Biochemist: The target is the RBD domain of mouse Regulator of G-protein signaling 14: KYCCVYLPDGTASLALARPGLTIRDMLAGICEKRGLSLPDIKVYLVGNEQKALVLDQDCTVLADQEVRLENR

The starting antibody Fv, numbered sequentially along each chain, is: VH: QVQLVQSGAEVKKPGASVKVSCKAFGYTFTDHLIHWVRQAPGQGLEWVGWISPKTGDTNYAQKFQGRVTMTRDTSISTAYMELSRLRSDDTAVYYCARFDYEHPERNIWGQGTMVTVSS VL: DIQMTQSPSSVSASVGDRVTIACRASESVWQYLNWYQQRPGKAPQLLIYAASKLQSGVPSRFSGSGSGTDFTLTINSLQPEDFATYYCQQARGLRLTFGGGTKLEIK

Predicted starting complex, target first:
Amino acid sequence: KYCCVYLPDGTASLALARPGLTIRDMLAGICEKRGLSLPDIKVYLVGNEQKALVLDQDCTVLADQEVRLENR
Amino acid sequence: QVQLVQSGAEVKKPGASVKVSCKAFGYTFTDHLIHWVRQAPGQGLEWVGWISPKTGDTNYAQKFQGRVTMTRDTSISTAYMELSRLRSDDTAVYYCARFDYEHPERNIWGQGTMVTVSS
Amino acid sequence: DIQMTQSPSSVSASVGDRVTIACRASESVWQYLNWYQQRPGKAPQLLIYAASKLQSGVPSRFSGSGSGTDFTLTINSLQPEDFATYYCQQARGLRLTFGGGTKLEIK
């Protein structure tokens, strides 16, 4: 199962939602690859943008979901 | 250097099946989804579905559910699309494509495979 | 699925004209919108990605604009090689959809 992660530069990453990784771990890998700093990034679940996404939960909750990253 | 090379043209009768291959060169095959898109003569582009070479997962357009099967063989960096119970309106050029979500400027299309379905 | 509506379906124009092609998405795709050019007998070729970014080798007379649901491809000072069919394609999510195409013909 994949999560589509939309980046501030108008591109996206496909993340495989593997059991045993936190959302923070999954996003840290993408941010490192793309030269982004996760503390400088706002993270939203598409469709529930008003609620802060809890990053220390298992990333499998993001299977088939969309996540948007924005610069602070 | 990076390219997708497809199998040759096919002529089929209604009711038959066709299997088109798409071999990847010059990049890590398992890093990107392979999409299939078709175009009937004089018509627009129509998405058929995708396969993940890494996981084998697939996702098909509703129109093709139950008739299309996408597979891959990672040992030869090749994706396949099989369409069954062919009808004359399946006559089209079938393209495989790698859409790079991180670097859309690196999107690649295969050369296309003409599939003709005639009685 | 996100439906893409492209207009006009065809346009006749002369060399040197400015041509504008519209694409509308049934729901927001933010800036995740691509434009392709297709010549007869060839695979589509990417012109513009992320709504407004030109692919390498694409002349500056091509430009893209828009975000959300409404997008525009503009060709300034039309050249003979620009007579082709143009498609928009949403790039939000994994289930791709294309506009119906716009055939640009010489007047």
């Amino acid at each position: 199962k994949y999560c589509c992660v939309y980046l501030p530069d108008g591109t996206a990453s496909l993340a495989l939602a593997r059991p045993g990784l936190t959302i923070r771990d999954m996003l840290a890998g993408i941010c490192e690859k793309r030269g982004l700093s996760l503390p400088d990034i706002k993270v939203y679940l598409v469709g529930n943008e008003q609620k802060a996404l809890v990053l220390d939960q298992d990333c499998t909750v993001l299977a088939d979901q969309e996540v948007r990253l924005e610069n602070r | 250097q990076v390219q997708l090379v497809q199998s040759g043209a096919e002529v089929k009768k209604p009711g038959a099946s066709v299997k088109v291959s798409c071999k990847a060169f010059g990049y890590t095959f398992t890093d990107h989804l392979i999409h299939w898109v078709r175009q009937a003569p004089g018509q627009g582009l129509e998405w058929v579905g995708w396969i993940s070479p890494k996981t084998g997962d697939t996702n098909y357009a509703q129109k093709f559910q139950g008739r299309v099967t996408m597979t891959r063989d990672t040992s030869i960096s090749t994706a396949y699309m099989e369409l069954s119970r062919l009808r004359s309106d399946d006559t089209a050029v079938y393209y495989c494509a790698r859409f790079d979500y991180e670097h859309p400027e690196r999107n690649i299309w295969g050369q296309g495979t003409m599939v003709t379905v005639s009685s | 699925d996100i439906q893409m509506t492209q207009s006009p379906s065809s346009v006749s124009a002369s060399v040197g004209d400015r041509v504008t092609i519209a694409c509308r998405a049934s729901e927001s795709v933010w800036q995740y919108l691509n434009w392709y050019q297709q010549r007869p007998g060839k695979a589509p070729q990417l012109l513009i990605y992320a709504a407004s970014k030109l692919q390498s080798g694409v002349p500056s007379r091509f430009s893209g604009s828009g975000s959300g649901t409404d997008f525009t491809l503009t060709i300034n000072s039309l050249q003979p090689e620009d007579f082709a069919t143009y498609y928009c394609q949403q790039a939000r999510g994994l289930r791709l959809t294309f506009g119906g195409g716009t055939k640009l013909e010489i007047k």

Structural biologist: All the structures and binding effects discussed here are computed predictions rather than measurements.

Biochemist: What does light-chain Gly93→Val do? The glycine's backbone hydrogen-bonds to target Tyr6.

Structural biologist: Predicted affinity falls, so the starting design remains the incumbent. The variant cannot be placed reliably, but a branched side chain may crowd this spot or distort the loop.

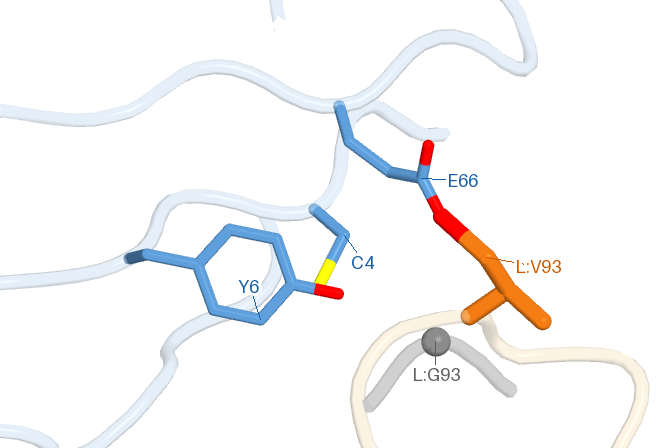
Light-chain Gly93→Val, with the old residue in gray, the new in orange, and target Cys4, Tyr6 and Glu66 in blue. Dashes in these pictures mark polar contacts in a single prediction; only those that persist from model to model count as bonds in the text.

Biochemist: And heavy-chain Glu102→Asp? In CDR-H3, the glutamate forms a salt bridge with target Lys33 and hydrogen bonds with Ala12, Ser13 and Arg34.

Structural biologist: That is expected to reduce affinity. The new arrangement is uncertain. Aspartate keeps the charge but is one carbon shorter, so reach probably matters.

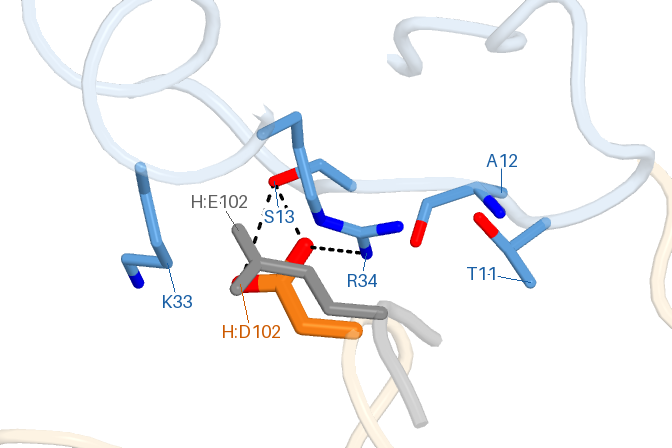
Heavy-chain Glu102→Asp, with target Ala12, Ser13, Lys33 and Arg34.

Biochemist: Light-chain Trp30, in CDR-L1, rests against target Tyr6, Val46 and Arg68. What about Trp30→Asp?

Structural biologist: The variant is less likely to bind, by the model, and has no dependable pose. Any attraction to target Arg68 presumably fails to replace the broad ring's packing.

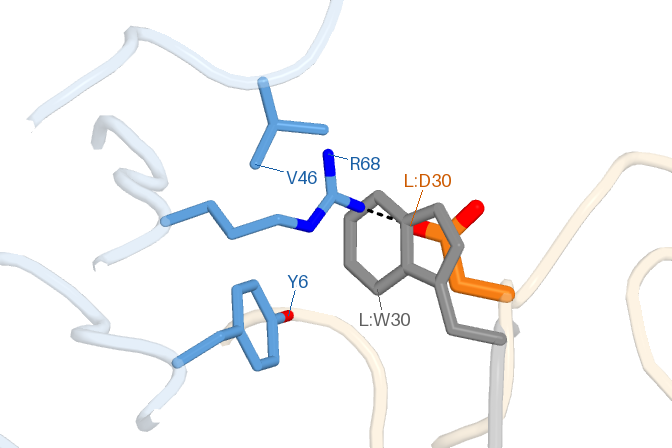
Light-chain Trp30→Asp, with target Tyr6, Val46 and Arg68.

Biochemist: How does light-chain Trp30→Phe fare against that same patch?

Structural biologist: It is predicted to be probably harmful, so tryptophan stays. The contacts are unresolved, though a smaller ring may cover too little of the patch.

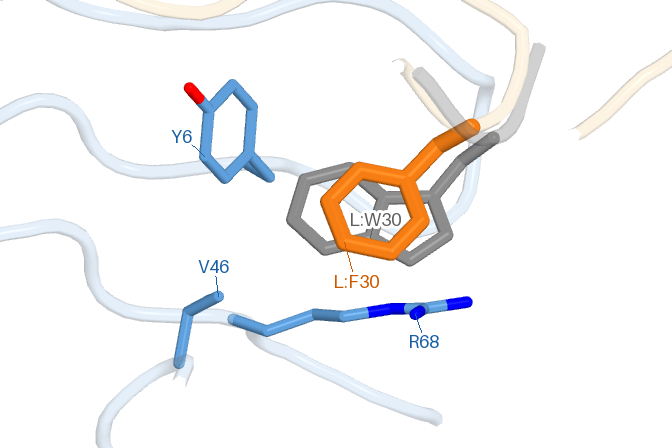
Light-chain Trp30→Phe, with target Tyr6, Val46 and Arg68.

Biochemist: What about light-chain Tyr32→Phe? The tyrosine lies against target Tyr6, Gly10 and Thr11, and hydrogen-bonds to the backbone of Leu7 and Thr11.

Structural biologist: Predicted affinity rises, and this variant becomes the incumbent. Phenylalanine keeps the packing without the hydrogen bonds. Perhaps those bonds do not repay the cost of stripping water from the hydroxyl.

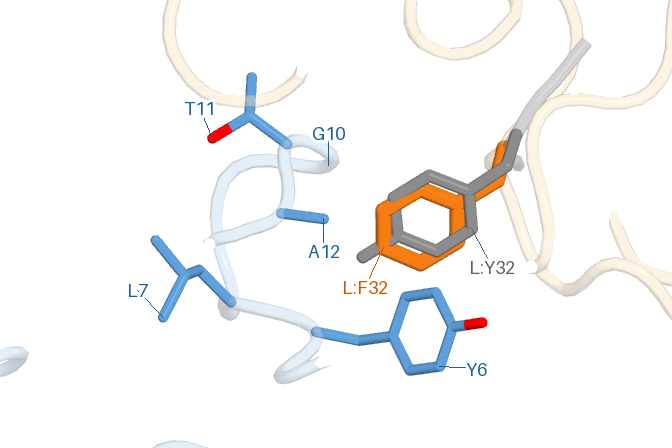
Light-chain Tyr32→Phe, with target Tyr6, Leu7, Gly10 and Thr11.

Biochemist: Its neighbor, light-chain Gln31, touches target Gly10. What happens with Gln31→Leu?

Structural biologist: Predicted affinity falls sharply, and no trustworthy pose emerges. The position may be partly exposed to water, which would suit a polar side chain better.

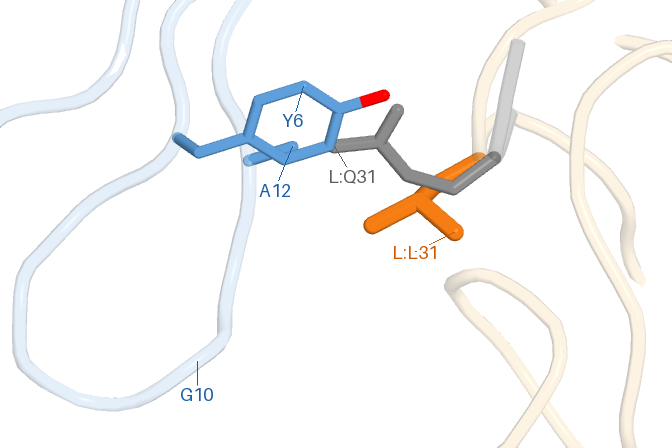
Light-chain Gln31→Leu, with the old binder laid onto the new pose beside target Tyr6, Gly10 and Ala12.

Biochemist: And heavy-chain Ser52→Asn, in CDR-H2? The serine sits against target Tyr2 and hydrogen-bonds to it.

Structural biologist: The substitution is predicted to be harmful. Asparagine still hydrogen-bonds to target Tyr2, and heavy-chain Thr55 and Asp57 join in, with Asp57 also touching it. However, heavy-chain Leu33 and position 52 lose their packing against that tyrosine, suggesting that the original fit outweighs extra hydrogen bonds.

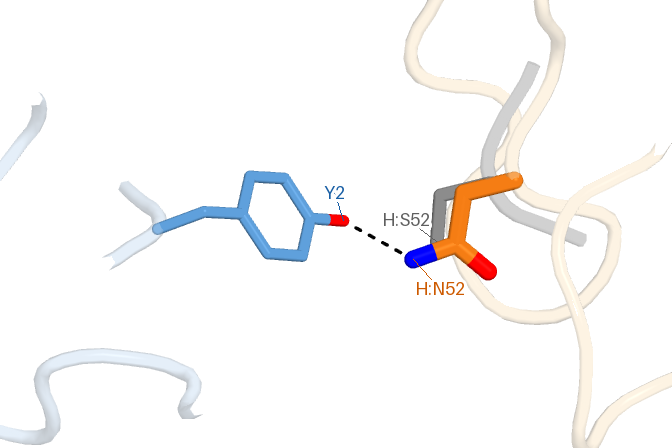
Heavy-chain Ser52→Asn, with target Tyr2.

Biochemist: Back at the contact with target Gly10, what does light-chain Gln31→Glu do?

Structural biologist: It is predicted to be harmless but no real help, so the incumbent keeps glutamine. Glutamate only grazes target Arg68. Since it is tolerated and leucine is not, polarity seems more important than the Gly10 contact.

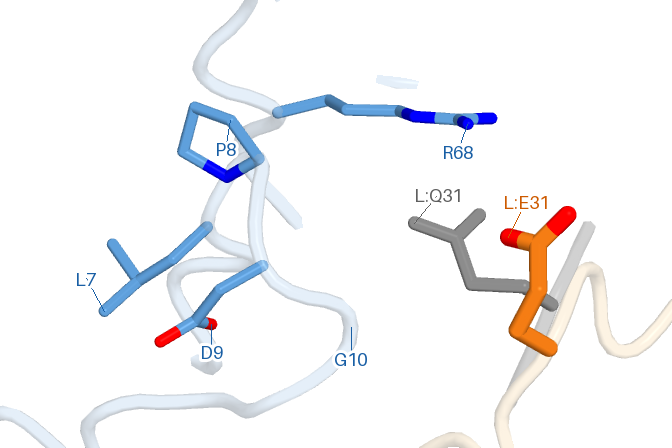
Light-chain Gln31→Glu, with target Asp9, Gly10 and Arg68.

Biochemist: Light-chain Arg92, in CDR-L3, leans on target Tyr6 and Glu66, forming a salt bridge with the latter. What about Arg92→Tyr?

Structural biologist: By the model, that variant is far less likely to bind. Its placement is unclear, but a neutral ring cannot form the salt bridge, which plausibly explains the loss.

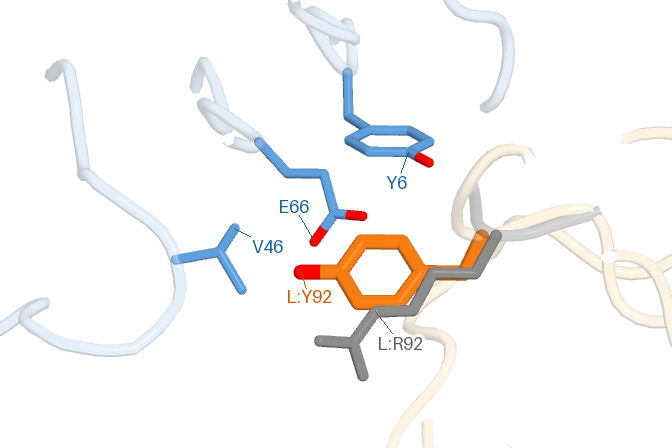
Light-chain Arg92→Tyr, with target Tyr6, Val46 and Glu66.

Biochemist: And light-chain Gly93→His, where the backbone bonds to target Tyr6?

Structural biologist: It is expected to reduce affinity greatly, and its contacts cannot be assigned with confidence. Together with valine, it suggests that this position needs glycine's small size or backbone freedom.

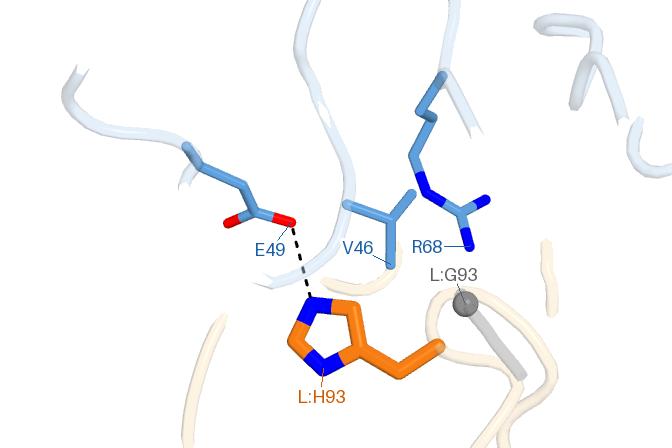
Light-chain Gly93→His, with the old binder laid onto the new pose beside target Val46, Glu49 and Arg68.

Biochemist: Heavy-chain Lys54 only brushes target Tyr2 and Leu16. What does Lys54→Glu do?

Structural biologist: Predicted affinity rises substantially, and the substitution joins light-chain Phe32 in the incumbent. Glutamate forms a salt bridge with target Arg18, so reversing the charge probably turns a repulsion into an attraction.

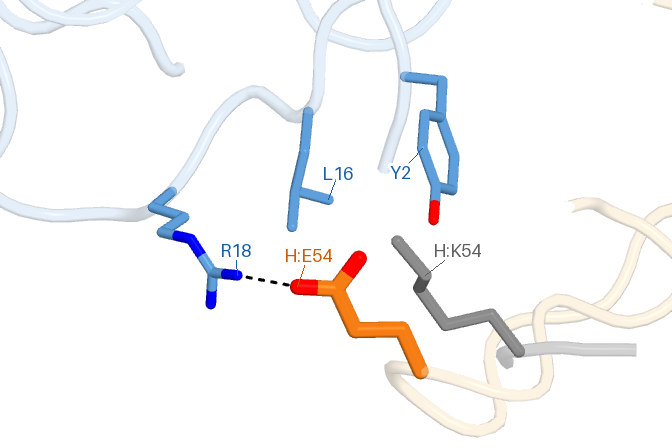
Heavy-chain Lys54→Glu, with target Tyr2, Leu16 and Arg18.

Biochemist: What about light-chain Ala91→Gly? The alanine has no consistent contact with the target.

Structural biologist: Predicted affinity is essentially unchanged, and alanine stays. Glycine makes no lasting contact either. Heavy-chain Glu102 gains a backbone hydrogen bond with target Ala12, and light-chain Gln31 and Phe32 settle against target Gly10, while light-chain Leu94 leaves target Tyr2 and Leu14. These shifts may cancel out.

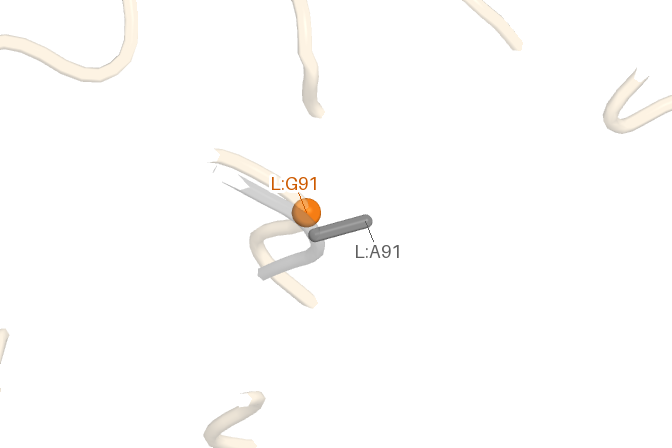
Light-chain Ala91→Gly, with no target residue close enough to draw.

Biochemist: Heavy-chain Asp57 hydrogen-bonds to the backbone of target Lys1. How does Asp57→Glu fare?

Structural biologist: It is expected to enhance affinity slightly and is carried forward. Glutamate keeps the bond and also lies against Lys1. It sits near the like charge of target Asp64, which may limit the benefit of its longer reach.

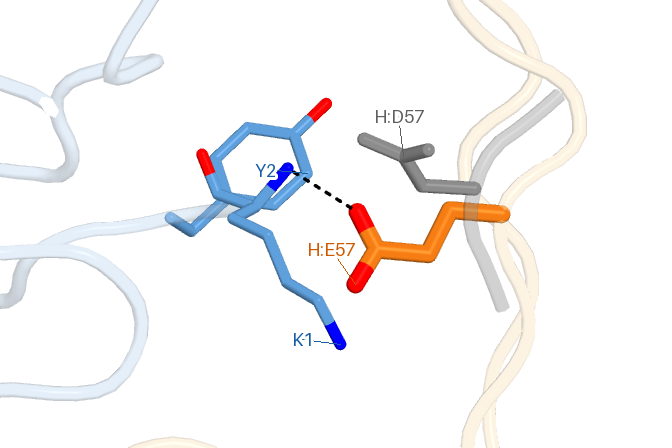
Heavy-chain Asp57→Glu, with target Lys1 and Tyr2.

Biochemist: With that glutamate touching target Lys1 and close to Asp64, what does heavy-chain Glu57→Lys do?

Structural biologist: The substitution is predicted to be very harmful. The resulting geometry is uncertain, but repulsion from target Lys1 could outweigh any attraction to Asp64.

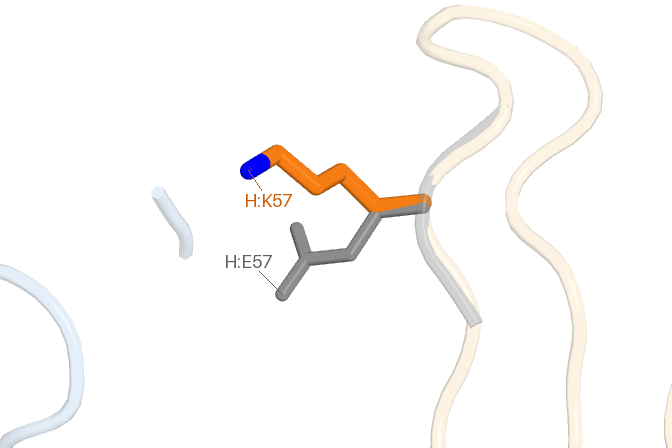
Heavy-chain Glu57→Lys, with the old binder laid onto the new pose and no target residue close enough to draw.

Biochemist: And light-chain Arg92→Ile? In the incumbent, the arginine forms its salt bridge with target Glu66.

Structural biologist: Predicted affinity falls steeply. Isoleucine nestles against target Tyr6, Val46 and Glu66, but the salt bridge is gone, as is the one between heavy-chain Glu54 and target Arg18. Light-chain Trp30 and Gln31 also lose contacts with target Tyr6 and Gly10, respectively. New hydrogen bonds to target Ala12 and Glu49 apparently cannot compensate. As with tyrosine, the missing positive charge is the likely cause.

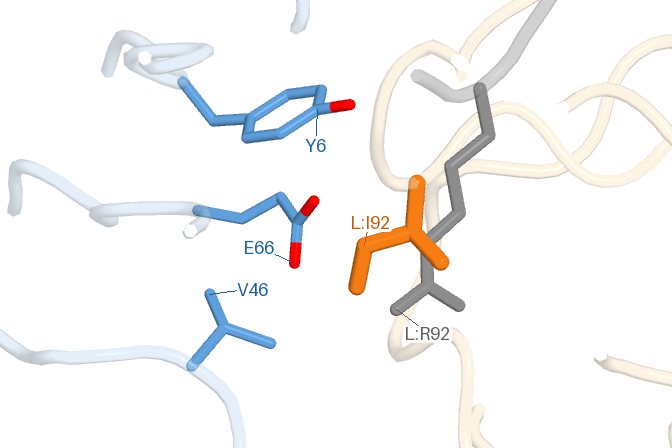
Light-chain Arg92→Ile, with target Tyr6, Val46 and Glu66.

Biochemist: Which design is best overall?

Structural biologist: The one combining heavy-chain Lys54→Glu/Asp57→Glu with light-chain Tyr32→Phe. By the model, it is far more likely to bind than the starting design, and its interface is predicted with moderate confidence.

Its sequence is: VH: QVQLVQSGAEVKKPGASVKVSCKAFGYTFTDHLIHWVRQAPGQGLEWVGWISPETGETNYAQKFQGRVTMTRDTSISTAYMELSRLRSDDTAVYYCARFDYEHPERNIWGQGTMVTVSS VL: DIQMTQSPSSVSASVGDRVTIACRASESVWQFLNWYQQRPGKAPQLLIYAASKLQSGVPSRFSGSGSGTDFTLTINSLQPEDFATYYCQQARGLRLTFGGGTKLEIK

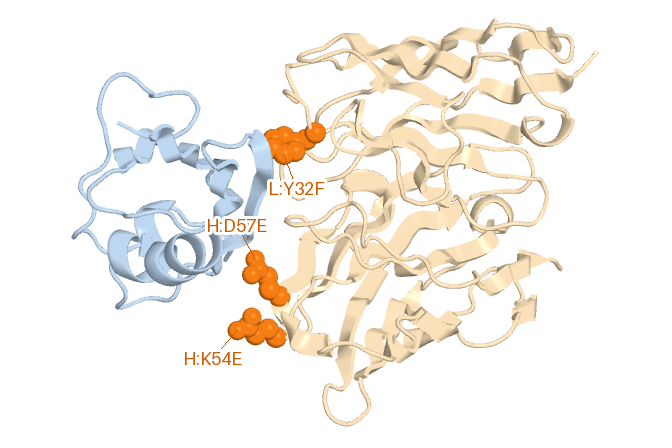
The whole final complex, with the target pale blue, the binder pale orange, and side chains that differ from the start as orange spheres.

Biochemist: What does this target want from a binder?

Structural biologist: The predictions favor long side chains of complementary charge: heavy-chain Glu54, Glu57 and Glu102 facing target Arg18, Lys1 and Lys33, respectively, and light-chain Arg92 facing target Glu66. Around target Tyr6, they favor light-chain Trp30's large ring, Phe32's ring without a hydroxyl, and glycine at 93, with a polar residue at 31. Target Tyr2 appears best served by small heavy-chain Ser52 beside Leu33.

They argue against shortening heavy-chain Glu102, enlarging Ser52, or having lysine at 54 or 57. On the light chain, they disfavor shrinking Trp30, putting leucine at 31, adding bulk at 93, and trading Arg92's charge for hydrophobic contact.